Q: What surface does this 76-residue minibinder cover on its target, the phage gp6-like head-tail connector protein from Comamonadaceae?

The target sequence is: MLLTQTITALGNEPVTVAEVKVSARIDDDITELDEQIKTLIASTRLMAEHECERGFLPHTLQLGFTGWPSGTLPAALITELVSVEVLDGTGWVLVDGFVLSQTICGTSEVVYTGDPEDLPALPEADGERVRVKVDVGCPANIRAYIIAMVAHQLTSTPGAQKADPPAYLNGLLDRERTWA

The starting binder is: SSEMKKHKYKYGFSPELLVFKFFMDNKEKYKGYEPGDEVPEEILEDFKEEYGDDYDEEQLLQMYNIYVAAVKFFNN

Here is the predicted structure of the unmutated complex.
Amino acid sequence: MLLTQTITALGNEPVTVAEVKVSARIDDDITELDEQIKTLIASTRLMAEHECERGFLPHTLQLGFTGWPSGTLPAALITELVSVEVLDGTGWVLVDGFVLSQTICGTSEVVYTGDPEDLPALPEADGERVRVKVDVGCPANIRAYIIAMVAHQLTSTPGAQKADPPAYLNGLLDRERTWA
Amino acid sequence: SSEMKKHKYKYGFSPELLVFKFFMDNKEKYKGYEPGDEVPEEILEDFKEEYGDDYDEEQLLQMYNIYVAAVKFFNN
């Protein structure tokens, strides 16, 4: 049974400076704007997060279970299984043999591939006895939104009336909104 | 309401988003600020009133400067 979810690490921005430079047609060796681009990436991501009322920063998620994990994990964009650990006295011990499995619906499961008899016995304890770490990514629509918005800002003429961003960009956000 | 705010961010995953929301919710009050080495005192007092003193000062400064950049780059 899942008891806890904890973000244990935050990843890098979902978009790189290099990706923005390609979209904005800025040569890779022109680095004067790199710090500005980093700030624009962060600003645009946070604007998208605010608008959609959900987080988009890639991260590592730790899931605490009372026993061995089964069924669908509670995150939609799991990219990697980092570890599975079992409680052993006062510490946590790595357990091999688990893999990440993607379903047809785009959900993820953690599956043991070995002989079930080889799993460690669960200790006598109340609460978390198994913990799973996974990496979670950013939706592709949000990555596209950030790249296009930052490139648009970089290619606008300074001092002139700025053109509105392409209308399809709001559509990218709308697909990722949290519904009430 | 406070309960609706908690619901909207119960699936939020970072202190950064919470701090950014604080700035965005007060956008009209916090217009015309510039990037800098310190969070302006009036903003810091408002933040402490809502969230108390238990926060990362370096993170708040970083978020202030990201917010100022967002306002400048997307609204003008």
């Amino acid at each position: 049974m899942l008891l806890t979810q904890t973000i244990t690490a935050l990843g890098n921005e979902p978009v790189t400076v290099a990706e923005v430079k390609v979209s904005a047609r800025i040569d890779d060796d022109i680095t004067e704007l790199d710090e500005q681009i980093k700030t624009l990436i962060a600003s645009t991501r946070l604007m998208a997060e605010h608008e959609c009322e959900r987080g988009f920063l890639p991260h590592t998620l730790q899931l605490g279970f009372t026993g061995w994990p089964s069924g669908t994990l509670p995150a939609a964009l799991i990219t990697e299984l980092v570890s599975v650990e079992v409680l052993d006295g006062t510490g946590w011990v790595l357990v091999d043999g688990f893999v990440l499995s993607q379903t047809i619906c785009g959900t993820s499961e953690v599956v043991y591939t070995g002989d079930p008899e080889d799993l460690p016995a669960l200790p006598e304890a109340d609460g978390e006895r198994v913990r799973v770490k996974v990496d979670v990514g950013c939706p592709a629509n949000i990555r596209a939104y950030i790249i296009a918005m930052v490139a648009h800002q970089l290619t606008s003429t300074p001092g002139a009336q700025k053109a509105d961003p392409p209308a399809y960009l709001n559509g990218l956000l709308d697909r990722e909104r949290t519904w009430a | 309401s406070s309960e609706m705010k908690k619901h909207k961010y119960k699936y939020g995953f970072s202190p950064e988003l919470l701090v950014f929301k604080f700035f965005m919710d007060n956008k009209e009050k916090y217009k015309g600020y510039e990037p800098g080495d310190e969070v302006p005192e009036e903003i810091l007092e408002d933040f402490k009133e809502e969230y108390g003193d238990d926060y990362d000062e370096e993170q708040l400064l970083q978020m202030y400067n990201i917010y100022v950049a967002a306002v400048k780059f997307f609204n003008n």

A: It covers a largely helical patch. The target's L40, L46, M47 and M149 offer nonpolar surface, with R45, E49, H50 and Q153 nearby. The binder meets it mainly with its second and fourth helices. Every structure and binding effect described here is computed, not measured.

Q: Each trial alters the template, meaning the best design so far. Is the binder change F20W likely to strengthen binding?

A: No, it probably weakens it. F20, in the binder's second helix, rests against the target's L46, M47 and H50. With tryptophan, the binder has no reliable predicted placement. The larger double ring may not fit that space.

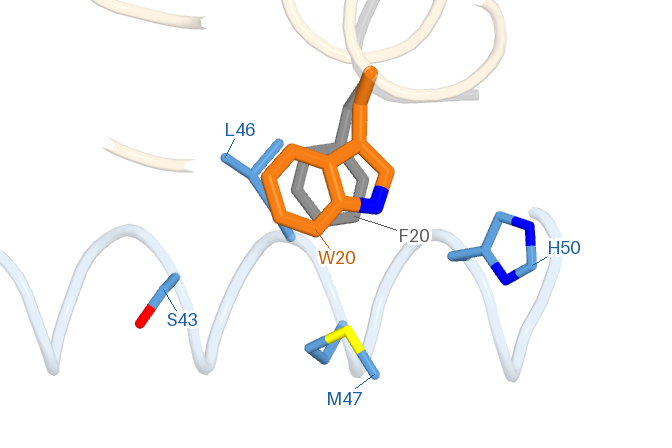
F20W near target L46, M47 and H50, with the old side chain gray, the new one orange and target residues blue. Throughout, dashed lines are the polar contacts of just the one model drawn; the text follows the consensus of the predictions, so the two can differ.

Q: Does the M24R variant retain less predicted affinity than the template?

A: Yes, it retains less. M24, one turn along the same helix, lies against the target's M47 and H50. Arginine leaves the docking uncertain, perhaps because it brings a charge to a spot suited to a nonpolar chain.

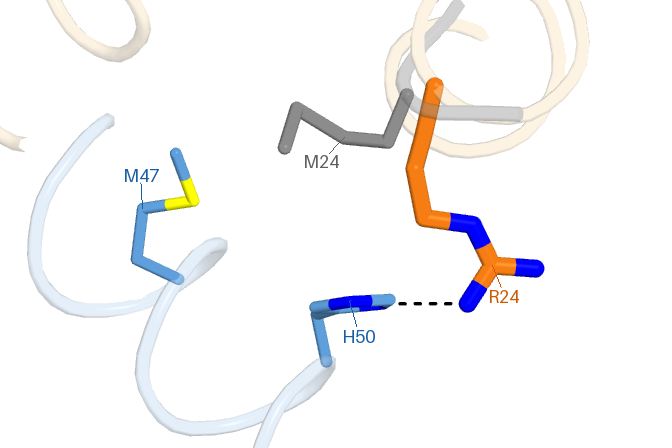
M24R beside target M47 and H50.

Q: What is your best estimate of whether F13Y+F73Y strengthens, weakens or preserves binding?

A: It roughly preserves it, by this estimate. The binder's loop residue F13 only grazes the target's I7 and G55, whereas tyrosine lies against E53 and R54 and hydrogen-bonds to the E53 backbone. In the fourth helix, Y73 keeps F73's contact with target L40 but trades a backbone hydrogen bond to Q153 for packing against it. The binder's S14 also leaves target L10. Gains and losses may cancel, and the template stays.

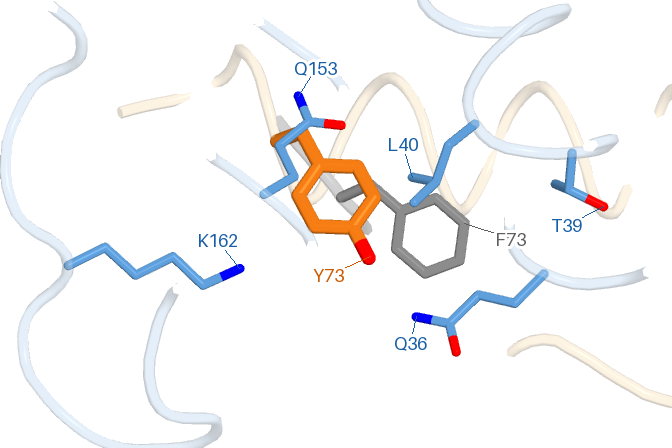
F73Y with target L40, Q153 and K162.

Q: Is F20A likely to make the binder stickier toward the target?

A: No, likely less sticky. Alanine removes the ring that spans the target's L46, M47 and H50, and no dependable arrangement emerges. A methyl group presumably leaves too much of that surface uncovered.

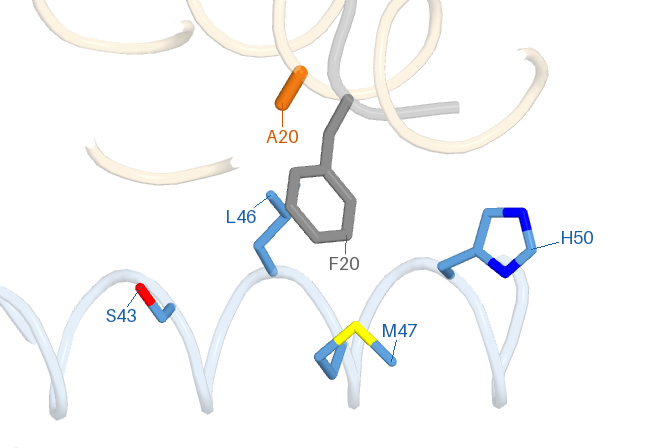
F20A facing target L46, M47 and H50.

Q: Tighter or looser predicted binding after F20V?

A: Looser. Valine is nonpolar, but the model again cannot place the binder with confidence. It is short and less comfortable in a helix, so it probably cannot cover those three target residues as phenylalanine does.

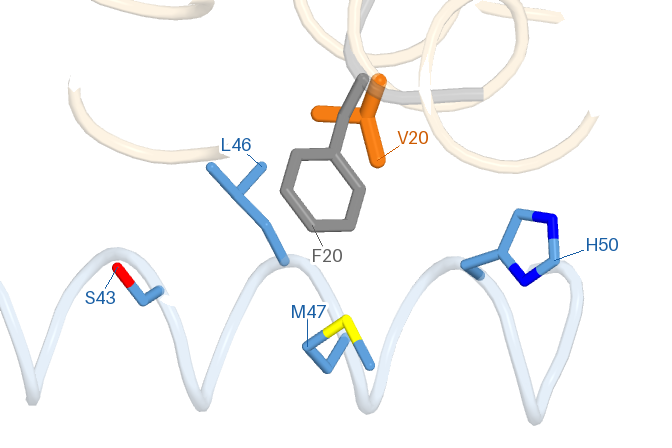
F20V alongside target L46, M47 and H50.

Q: Is D25E likely to strengthen binding?

A: No, it is probably neutral. D25, in the binder's second helix, just brushes target H50, and glutamate finds no lasting partner. The binder's S14 loses its contact with target L10, at no evident net cost. Position 25 seems peripheral, and the starting design remains the template.

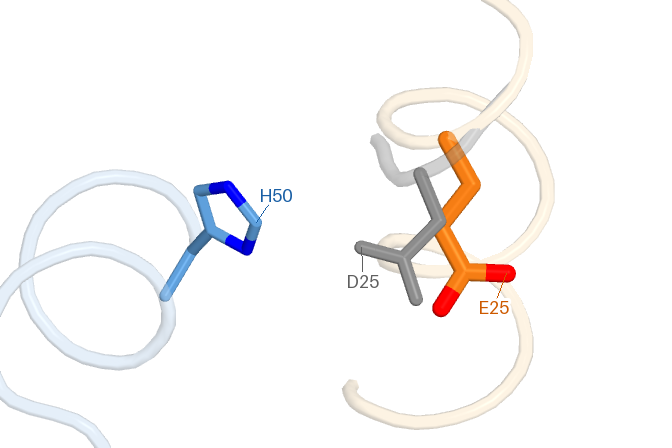
D25E near target H50.

Q: Does the F73M variant retain less predicted affinity than the template?

A: No, it holds far more, and it becomes the template. Methionine keeps the contact with target L40 and settles against Q153, while its backbone hydrogen bond moves from Q153 to K162. The binder's S14 parts from target L10 here too. A flexible, unbranched chain may follow this surface better than a rigid ring, though the contacts alone hardly explain so large a gain.

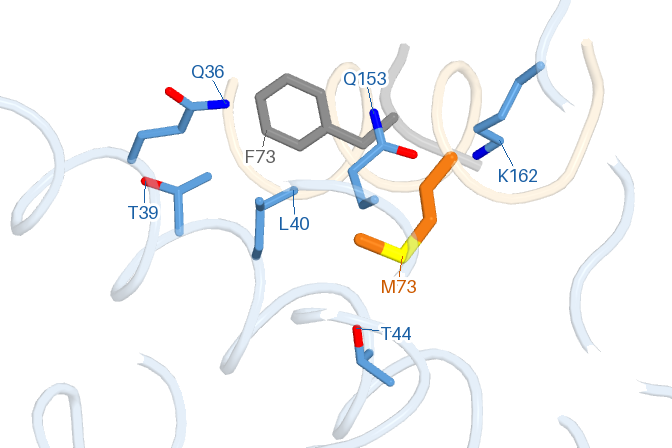
F73M among target L40, T44, Q153 and K162.

Q: By your best estimate, does M73L strengthen, weaken or preserve binding?

A: It weakens it, by this estimate. Leucine still touches the target's Q153 but loses both L40 and the backbone hydrogen bond to K162. The two side chains are similar in size and both nonpolar, so shape is the likely difference: branched leucine has less reach and freedom.

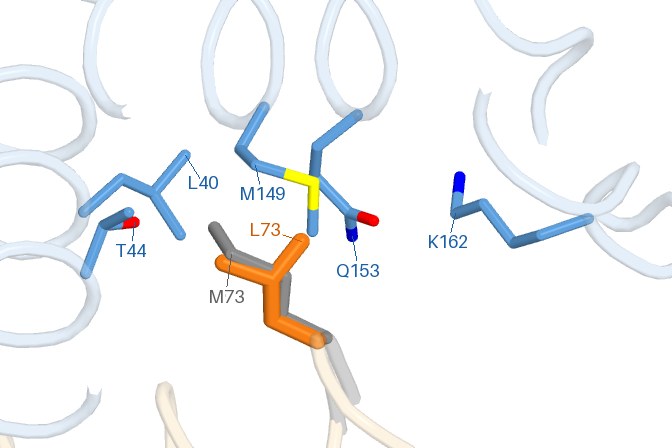
M73L with target L40, Q153 and K162.

Q: Is F74M likely to make the binder stickier?

A: No, likely less sticky. F74, near the end of the fourth helix, nestles against the target's T44, M47 and M149, and methionine keeps only M47. The binder's A70 and M73 pick up M47 and its N76 meets K162, but M24 loses M47 and M73 loses its hydrogen bond to K162. Unlike its neighbor, this position appears to need a broad ring.

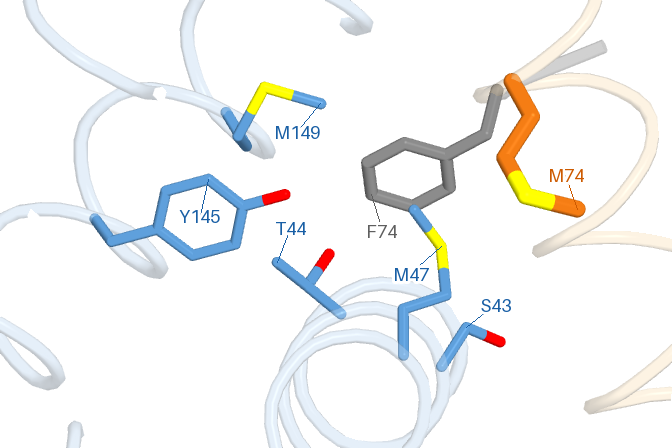
F74M beside target T44, M47 and M149.

Q: Tighter or looser in the model after I66P?

A: Much looser. I66, in the fourth helix, sits against the target's A42 and S43. Proline keeps A42 and the backbone hydrogen bond to S43 but loses the packing against S43. Farther away, the binder's F13 loses target R54 and its L17 loses L46. Proline lacks the amide hydrogen a helix relies on, so it may distort the helix as well as cover less surface.

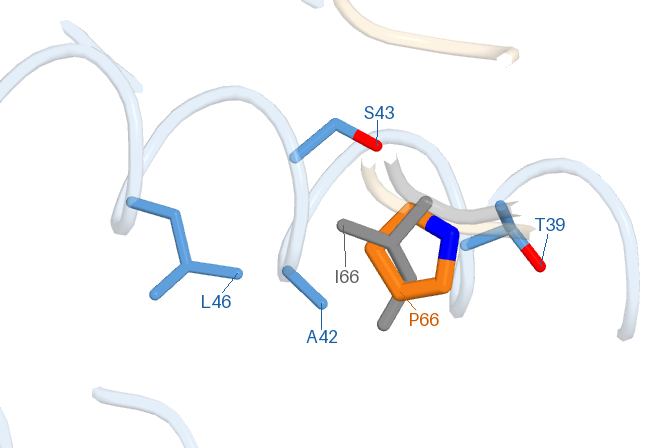
I66P next to target A42 and S43.

Q: Is F20L+K21I likely to strengthen binding?

A: No, it probably weakens it greatly. The complex becomes too uncertain to read contacts from. Both positions are in the second helix, where K21 has no stable target partner in this template and F20 covers L46, M47 and H50. Earlier trials make the lost ring the likelier cause, but isoleucine could contribute.

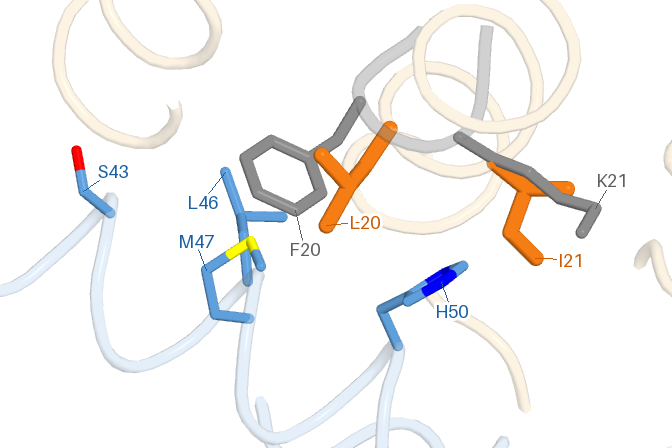
F20L+K21I near target L46, M47 and H50.

Q: Does F20S+A70M retain less predicted affinity than the template?

A: Yes, far less, and the binder's position is again unresolved. Serine puts a small polar group where F20 covers nonpolar surface. A70, in the fourth helix, lies against target S43, where methionine might crowd the interface. This pair cannot show what A70M does alone.

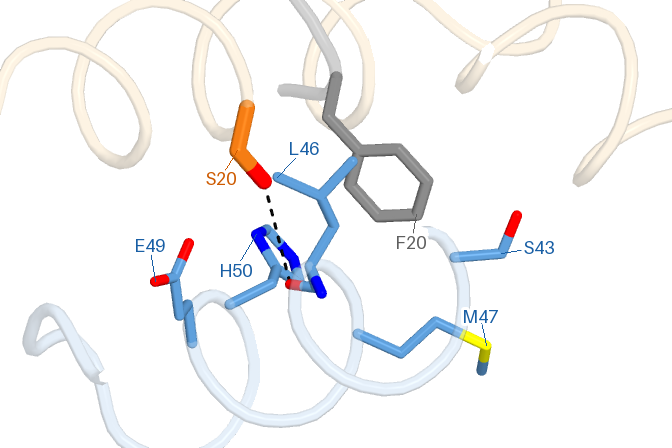
F20S with target L46, M47 and H50.

Q: What is your best estimate for G12A+L17R: stronger, weaker or preserved binding?

A: Stronger, by this estimate, and both changes join F73M in the template. The binder's G12, in a loop, skims the target's I7 and G55, while alanine makes no consistent contact. In the second helix, L17 touches target L46 and E49, and arginine lies against E49 and R54 instead. The binder's F13 shifts from E53 and R54 to I7. A positive charge may suit acidic E49, and alanine may steady the loop, but neither change can take the credit alone.

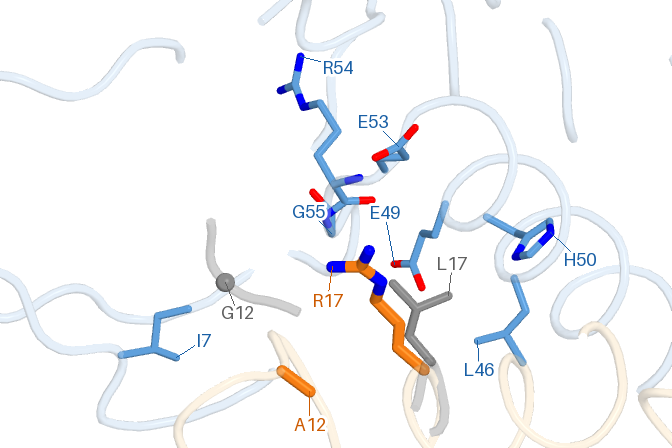
G12A+L17R with target I7, L46, E49, R54 and G55.

Q: Is R17E likely to make the binder stickier?

A: No, likely less sticky. Glutamate still touches the target's E49, but it places one negative charge beside another and loses R54. The binder's F13 swings back from I7 to E53 and R54. Repulsion is a plausible cause. This favors arginine over glutamate, without showing that arginine beats the original leucine.

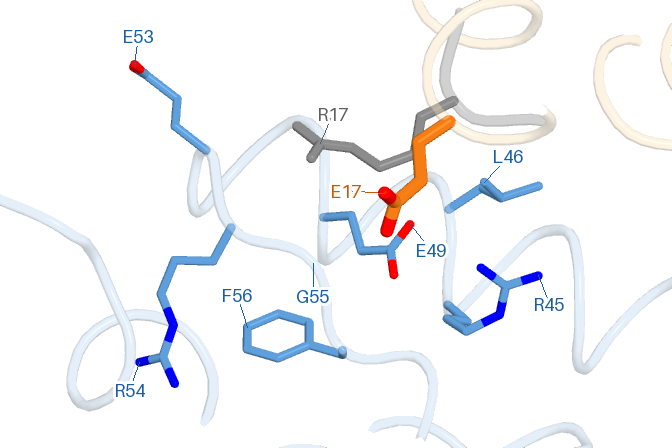
R17E near target E49, E53 and R54.

Q: Is binding predicted to be tighter or looser after E16S+I66A?

A: Much looser. E16, in the binder's second helix, forms a salt bridge with target R45, despite lying near the like-charged E13. Serine gives up the bridge and only grazes L46. Alanine at 66 keeps the backbone hydrogen bond to target S43 but no longer fills the space against A42 and S43, and the binder's A70 loses S43 too. Either change could be costly.

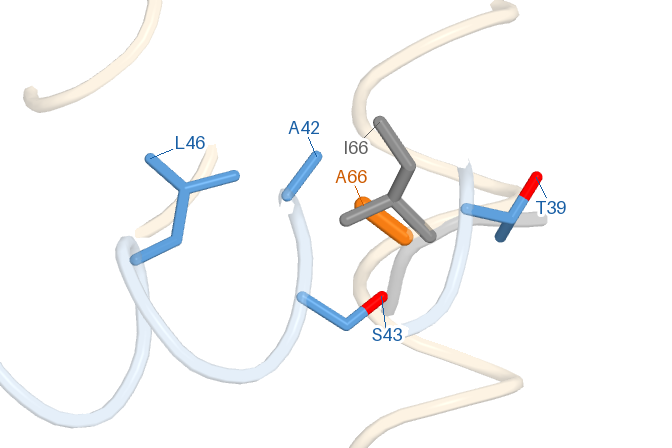
I66A beside target A42 and S43.

Q: Is E16S+K27L likely to strengthen binding?

A: No, it probably weakens it. Serine again loses the salt bridge, making only glancing contact with the target's R45 and L46, and the binder's F13 leaves I7. Position 27, in the second helix, has no regular target contact as lysine or leucine, so the missing bridge is the likelier cause. The drop is smaller than in the previous trial, suggesting that I66A carries a cost of its own.

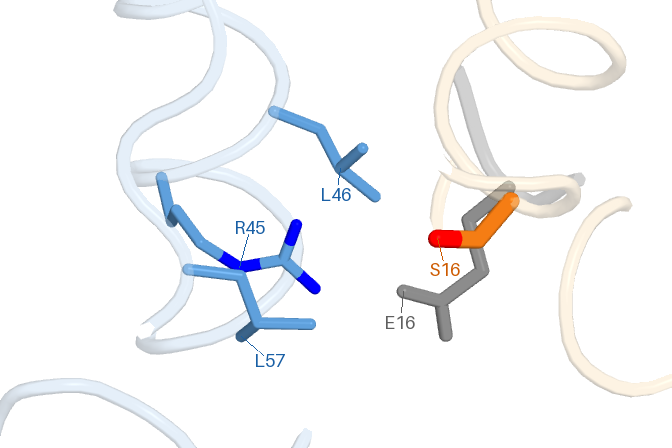
E16S near target R45 and L46.

Q: Which design comes out best overall?

A: The one carrying G12A+L17R+F73M. It is predicted to bind far better than the starting design, and its interface is modelled with confidence.

Its sequence is: SSEMKKHKYKYAFSPERLVFKFFMDNKEKYKGYEPGDEVPEEILEDFKEEYGDDYDEEQLLQMYNIYVAAVKMFNN

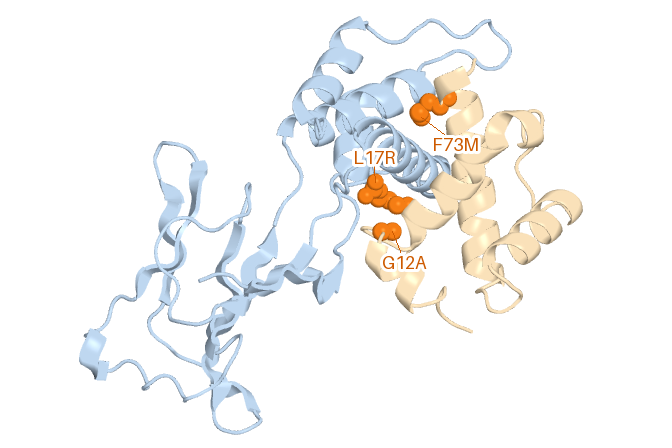
The whole final complex, with the target pale blue, the binder pale orange and the side chains that differ from the start as orange spheres.

Q: What does this target want from a binder?

A: The predictions favor a nonpolar center supplied by two helices. In the binder's second helix, that means phenylalanine at 20 against the target's L46, M47 and H50, with methionine at 24 beside it. In the fourth, it means isoleucine at 66 on A42 and S43, phenylalanine at 74 on T44, M47 and M149, and flexible methionine at 73. In the final design, M73 reaches L40, M149, V150 and Q153.

At the edge, they favor glutamate at binder position 16 to pair with target R45, and arginine at 17 near E49, which arrives together with alanine at 12. The binder's F13 ends up against the target's I7, L10, G55, L57 and H59.

They disfavor a larger or smaller side chain at 20, arginine at 24, a negative charge at 17, leucine at 73 and methionine at 74. Proline at 66 is also one to avoid, as, less certainly, are alanine there and serine at 16.